# Mutating a nanobody against a SecDF P1 head subdomain protein

The target is a SecDF P1 head subdomain domain-containing protein from the Rhizobium/Agrobacterium group.

Target sequence: MFGETSQQGSVLVRLDRERAQAFAKFTRDHLQKPINILIDGEVSATRVIRDPVVSGSFPISGLASAKAADALSARLASGRSVLTVAPAD

Starting nanobody, numbered sequentially: QVQLVESGGGLVQPGGSLRLSCAASGFTISSSVMGWYRQAPGKQRELVARFTLGRPANYADSVKGRFTISGDNAKNTVYLQMNSLKPEDTAVYYCNAEVYEGGYPHLAPLYWGQGTQVTVSS

The predicted pose of the binder on its target:
């Protein structure tokens, strides 16, 4: 496959301790179910939970470019953007 | 870039047949869980058929024996053969894929097609 970079842009999200514990419970409670990852209230990605996420970190992949990923990473790190997760049905 | 494109829907009389196609790009169907879902007006989206290529499929009870999910790895395309169609099969049919996201197996990207309308009416 040509024309697409193999790097679609991704961000590694690292949660603080409290949020990591909540996310571990959320992923355990929604095994095999779809979830939405929202940035500032807009759906950025939809994922099916195959295993609980207990490490406190996970990637957001499939962004338009590495530049878009860097910008999102900076906004999340500074708190200018808010990431939330919710069931997708 | 992942894309799923359904085709093959249309208007058909009861007892008729249709074959839906779901052309996939940006990933290989052989490494994904592929499925067909449908949504009738005013109803929730429901599973119709789901499989990994080369393994037994799961079907909704309402379609068992009438519908068959299959795939063609060379064409990267999944099909739904629908026989003995009934008015209650009328719905928008959606293809979906749970795609392996290399390097992070805990969360699998989920993609949907735009849907294709199937109408079974006399």
């Amino acid at each position: 496959m040509f024309g697409e970079t193999s790097q679609q842009g991704s961000v590694l999200v690292r949660l603080d301790r409290e949020r990591a514990q909540a996310f571990a419970k959320f992923t355990r409670d929604h095994l095999q179910k779809p979830i939405n990852i929202l940035i500032d209230g807009e759906v950025s990605a939809t994922r099916v939970i195959r295993d609980p996420v207990v490490s406190g970190s996970f990637p957001i992949s499939g962004l338009a470019s590495a530049k878009a990923a860097d910008a999102l990473s900076a906004r999340l790190a500074s708190g200018r953007s808010v990431l939330t997760v919710a069931p997708a049905d | 870039q992942v894309q799923l494109v359904e085709s093959g829907g249309g208007l058909v009389q009861p007892g008729g047949s249709l074959r839906l196609s779901c052309a996939a790009s940006g990933f290989t169907i052989s490494s994904s869980v592929m499925g067909w879902y449908r949504q009738a007006p005013g109803k929730q989206r429901e599973l119709v058929a789901r499989f990994t290529l080369g393994r037994p499929a799961n079907y909704a009870d309402s379609v068992k024996g009438r519908f068959t999910i299959s795939g063609d790895n060379a064409k990267n395309t999944v099909y739904l053969q629908m026989n003995s169609l009934k008015p209650e099969d009328t719905a928008v049919y959606y293809c979906n894929a749970e795609v392996y996201e290399g390097g992070y197996p805990h969360l699998a990207p989920l993609y949907w097609g735009q849907g294709t309308q199937v109408t079974v009416s006399s």

Every structure and outcome here comes from computational prediction, with nothing measured at the bench.

## Round 1: L110Q

The binder's Leu110 sits in CDR3, the third binding loop. The starting design has no reliable placement on the target, so this leucine has no known partners. Swapping it for polar glutamine ranks lower. The complex remains uncertain, and the starting design stays as the baseline.

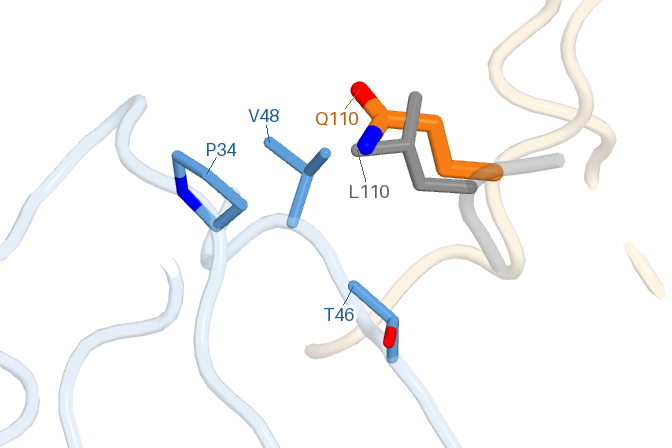
L110Q near target Pro34, Thr46 and Val48, with the old side chain in gray, the new one in orange and target residues in blue. The close-ups each come from a single predicted structure, whose polar contacts are dashed; some don't hold up in repeat predictions, and the text doesn't count them.

## Round 2: L107D

Leu107, another CDR3 residue without assignable contacts, becomes negatively charged aspartate. The mutation is predicted to be damaging. The binder still finds no convincing position, so the structure offers no explanation.

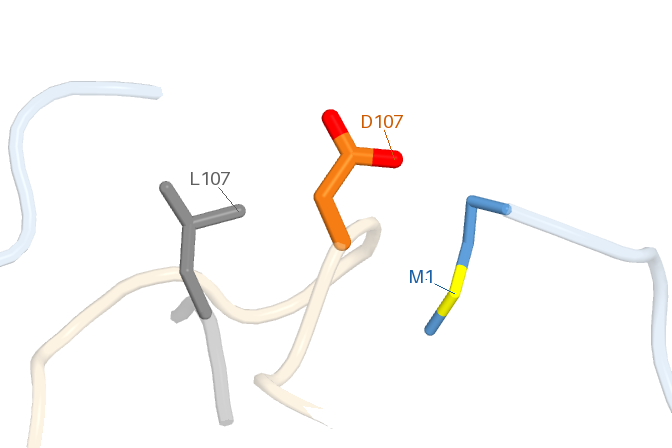
L107D with target Met1, the old binder overlaid on the new pose.

## Round 3: H106R

Next door, His106, whose partners are also unknown, gives way to a longer, positively charged arginine. This design ranks lower, with the docking still unresolved.

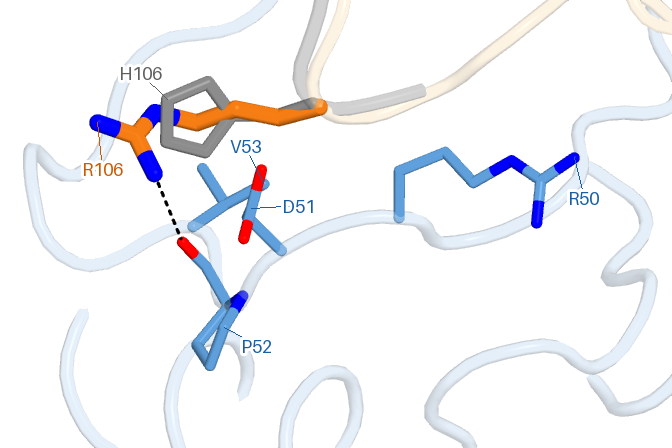
H106R beside target Arg50, Asp51, Pro52 and Val53.

## Round 4: L110Y

Here the unplaced Leu110 trades its branched side chain for the aromatic ring and hydroxyl of tyrosine. The prediction is unfavorable, and it yields no contacts dependable enough to interpret.

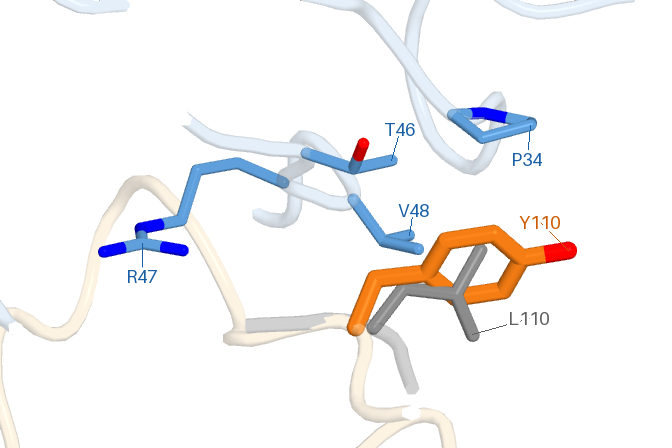
L110Y with target Pro34, Thr46, Arg47 and Val48.

## Round 5: E101L

Glu101, earlier in CDR3 and likewise without defined partners, becomes leucine, exchanging a charge for a hydrophobic group. The variant ranks below the baseline. How it would meet the target remains unclear.

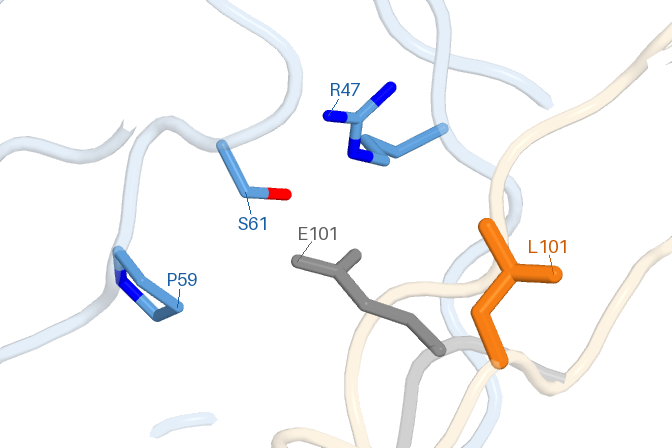
E101L near target Arg47, Pro59 and Ser61.

## Round 6: A108I

Ala108 in CDR3 has no established contacts either. Replacing its methyl group with the larger side chain of isoleucine is predicted to be advantageous, and A108I enters the baseline.

A credible complex now appears. Ile108 forms a backbone hydrogen bond with target Val48 and rests against target Arg50. Isoleucine branches at its beta carbon and favors extended backbones, so it may help CDR3 line up along the target's strand while adding nonpolar surface.

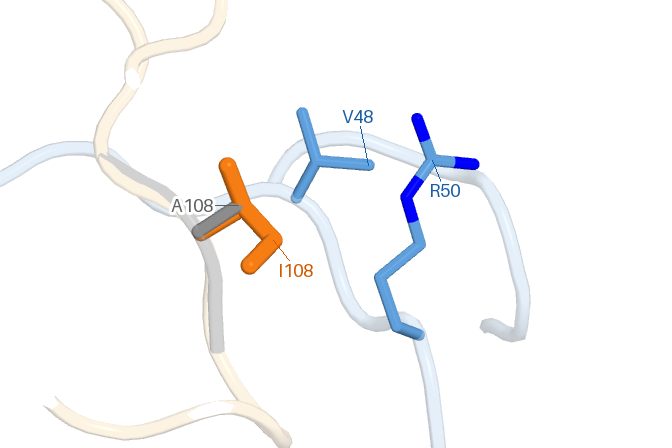
A108I alongside target Val48 and Arg50.

## Round 7: L110F

In this baseline, Leu110 touches target Thr46 and Val48, and its backbone hydrogen-bonds to that of Thr46. Substituting phenylalanine is predicted to be strongly damaging. The binder loses its well-defined placement, leaving no contacts to show why. Leucine stays.

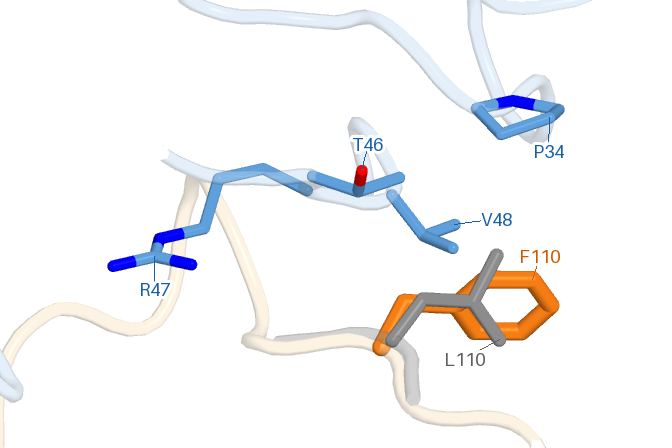
L110F among target Pro34, Thr46, Arg47 and Val48.

## Round 8: L110I

The same leucine, lying over target Thr46 and Val48, changes to its isomer isoleucine. The design ranks lower. Ile110 keeps both contacts and the backbone hydrogen bond, but binder Glu98 no longer reaches target Val48. Moving the branch point may subtly disturb the fit nearby.

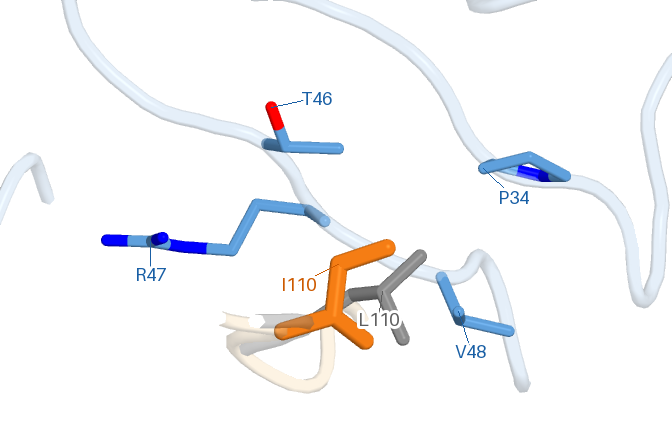
L110I facing target Pro34, Thr46, Arg47 and Val48.

## Round 9: L107I

Binder Leu107 nestles among target Arg47, Ile49, Val53 and Phe58, a largely hydrophobic patch. With isoleucine in its place, the design ranks far lower and can no longer be docked with confidence. The two residues are equal in size and similarly greasy, which suggests that this patch is sensitive to shape, perhaps to branching close to the backbone.

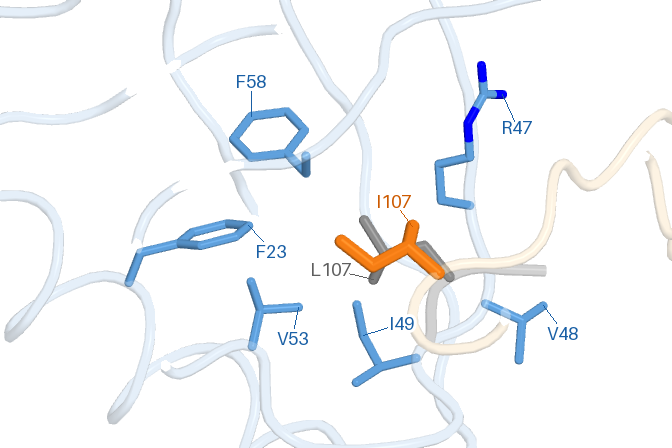
L107I with target Phe23, Arg47, Ile49, Val53 and Phe58.

## Round 10: L110H

Histidine brings a small, polar ring to position 110, where leucine contacts target Thr46 and Val48. The predicted damage is large, and the placement becomes uncertain. Polarity may be unwelcome here, although nonpolar phenylalanine fares badly on this baseline too, so it cannot be the whole explanation.

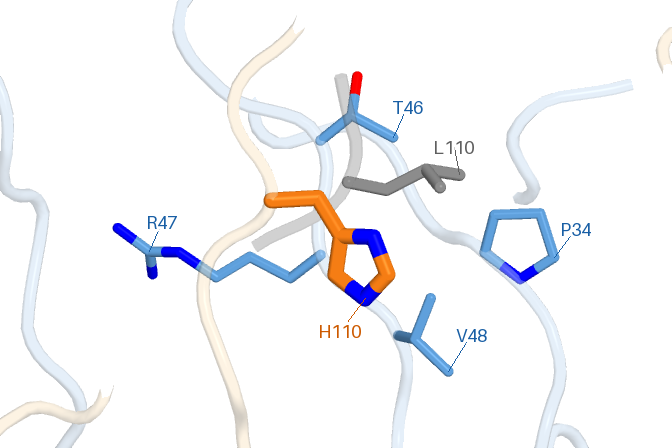
L110H next to target Pro34, Thr46, Arg47 and Val48.

## Round 11: Y100D

Tyr100 in CDR3 makes a hydrogen bond to target Arg50. Shortening it to aspartate ranks higher, so the baseline now carries A108I+Y100D.

Asp100 only grazes target Arg50, so direct contact does not account for the gain. A negative charge near the arginine may help at a distance, or removing the bulky ring may let the loop settle.

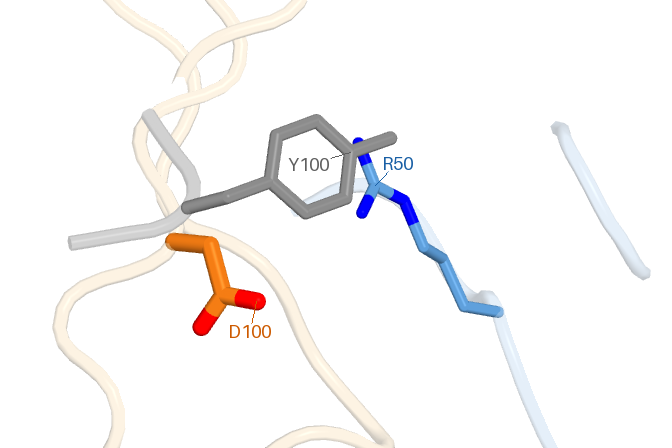
Y100D near target Arg50.

## Round 12: L110F

Phenylalanine returns to position 110, this time with Asp100 present. The outgoing leucine still touches target Thr46 and Val48 and pairs with the Thr46 backbone. The mutation is predicted to be strongly advantageous and joins the baseline.

Phe110 preserves those interactions and extends to target Pro34 and Arg47. The nanobody's framework gains contacts too: Tyr37 meets target Pro34 and Asp89, and Arg45 meets Asp89. Binder Tyr104 gives up a hydrogen bond to the backbone of target Ser57.

The broad ring plausibly links the CDR3 and framework contacts into one surface. Since only Y100D separates this design from the one in round 7, the predicted benefit depends on that mutation, though the contacts do not reveal how.

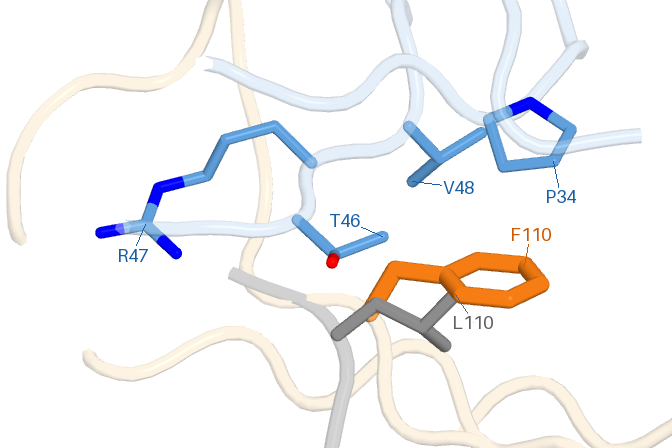
L110F against target Pro34, Thr46, Arg47 and Val48.

## Round 13: E98L

Glu98, at the base of CDR3, leans on target Val48 and forms a salt bridge with target Arg50. Changing it to leucine ranks lower and is not kept.

Leu98 retains the Val48 contact but cannot pair with a charge. Binder Asp100 takes up a salt bridge with target Arg50, and Tyr104 regains its bond to target Ser57. Meanwhile, Tyr37 leaves target Asp89, and the binder's own Arg50, in CDR2, loses its hydrogen bond to target Gln32. In the baseline the two Arg50 residues lie close together, so Glu98 may be offsetting their repulsion, allowing that side of the interface to close.

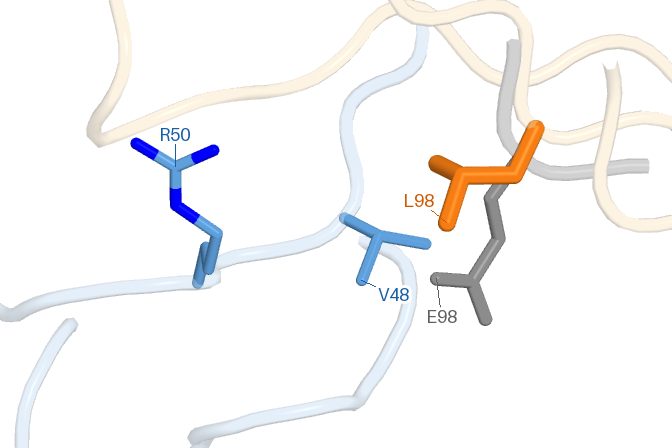
E98L beside target Val48 and Arg50.

## Round 14: H106G

Binder His106 makes backbone hydrogen bonds with target Arg50 and Asp51. It also lies against Asp51 and hydrogen-bonds to the backbone of Pro52. Cutting it back to glycine drops the design far below the baseline.

The backbone pairing survives, but the other interactions disappear. Binder Tyr104 also parts from target Phe58, and Tyr37 from target Asp89. Histidine probably anchors this end of the loop, and glycine's flexibility may compound its loss.

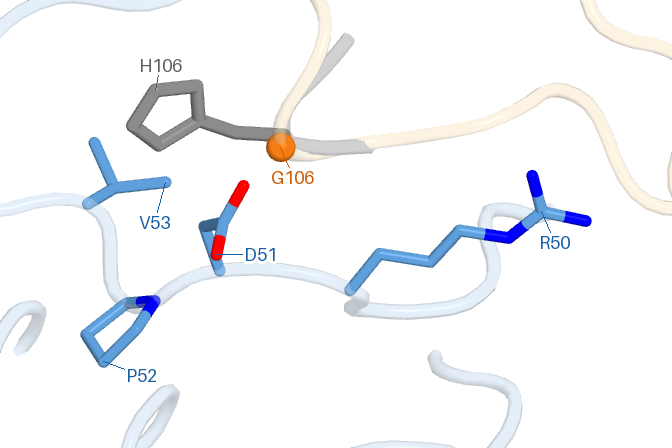
H106G at target Arg50, Asp51, Pro52 and Val53.

## Round 15: I108T

Ile108 now contacts both target Val48 and Arg50, alongside its backbone bond to Val48. Threonine, also beta-branched but smaller and polar, is predicted to be damaging.

Thr108 keeps these interactions and even adds a hydrogen bond to target Arg50. That bond may not repay the cost of stripping water from a hydroxyl and giving up hydrophobic surface. Isoleucine's advantage over both alanine and threonine suggests that nonpolar bulk matters here.

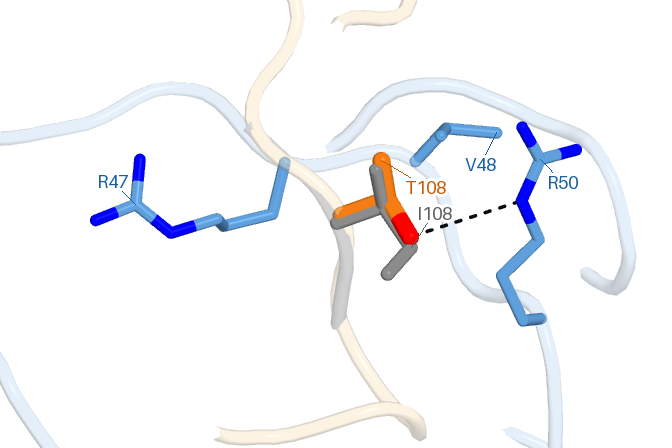
I108T with target Arg47, Val48 and Arg50.

## Round 16: L107M

Leu107, seated among target Arg47, Ile49, Val53 and Phe58, becomes methionine. The mutation is predicted to be tolerated, ranking about level with the baseline, which keeps leucine.

Met107 holds the same contacts and reaches target Phe23, while binder Tyr104 recovers its bond to target Ser57. These additions bring no clear gain. Like leucine, and unlike isoleucine, methionine is unbranched at the beta carbon, which may be why it fits.

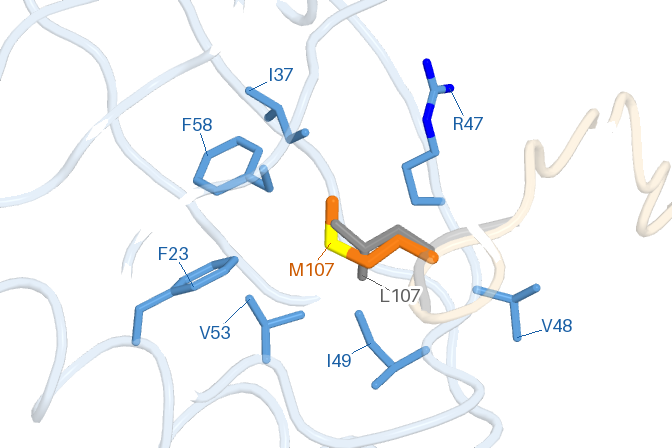
L107M among target Phe23, Arg47, Ile49, Val53 and Phe58.

## Round 17: F110Y

Phe110 covers target Pro34, Thr46, Arg47 and Val48 and bonds to the Thr46 backbone. Adding a hydroxyl to make tyrosine ranks much lower.

Tyr110 itself keeps all those interactions, and Tyr104 again bonds to target Ser57. However, framework Tyr37 loses target Pro34 and Asp89, and framework Arg45 loses Asp89. The hydroxyl likely needs room or a polar partner that the site lacks, nudging the framework away.

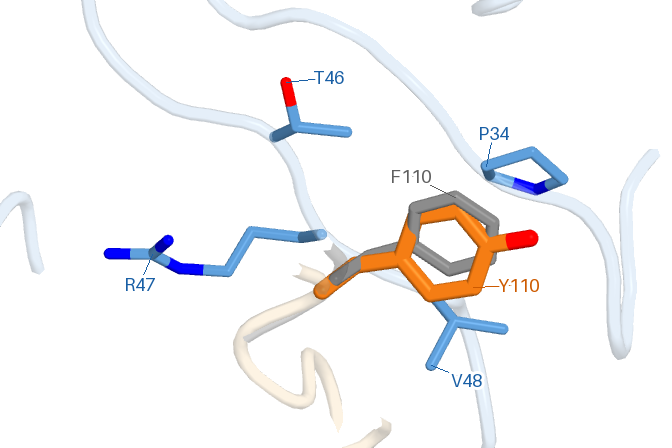
F110Y over target Pro34, Thr46, Arg47 and Val48.

## The final design

The best design, from round 12, carries Y100D+A108I+L110F. It ranks far above the starting nanobody, and its interface is predicted with confidence.

Final sequence: QVQLVESGGGLVQPGGSLRLSCAASGFTISSSVMGWYRQAPGKQRELVARFTLGRPANYADSVKGRFTISGDNAKNTVYLQMNSLKPEDTAVYYCNAEVDEGGYPHLIPFYWGQGTQVTVSS

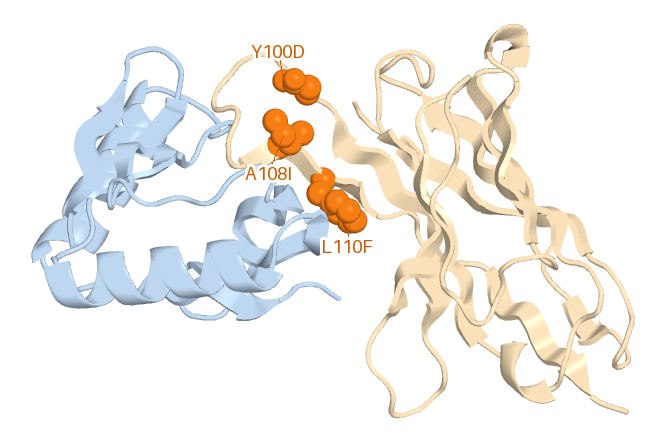
The final complex, with the target in pale blue, the binder in pale orange and side chains that differ from the start as orange spheres.

## What this target wants from a binder

The predictions favor a CDR3 that runs along target residues 46 to 51, with backbone hydrogen bonds from binder positions 106, 108 and 110. The preferred side chains are histidine at 106, leucine or methionine in the hydrophobic patch at 107, and isoleucine at 108. At 110 they favor phenylalanine, provided Asp100 accompanies it.

Near target Arg50, the modelled preference is for acidic residues: Glu98 for its salt bridge and Asp100 for a less direct role. Around this core, binder Tyr104 covers target Val53, Phe58 and Pro59, and Pro109 touches target Arg47. Framework Tyr37, Arg45 and Trp112 together cover target Pro34 and Asp89, while the binder's Arg50 bonds to target Gln32. None of these supporting positions is tested by mutation.

The predictions argue against beta-branching at 107, polar side chains at 108 or 110, glycine at 106 and removing the charge at 98. They also caution against judging a mutation by its own contacts alone, since an added hydrogen bond can accompany a lower rank, and the same substitution can hurt on one baseline and help on another.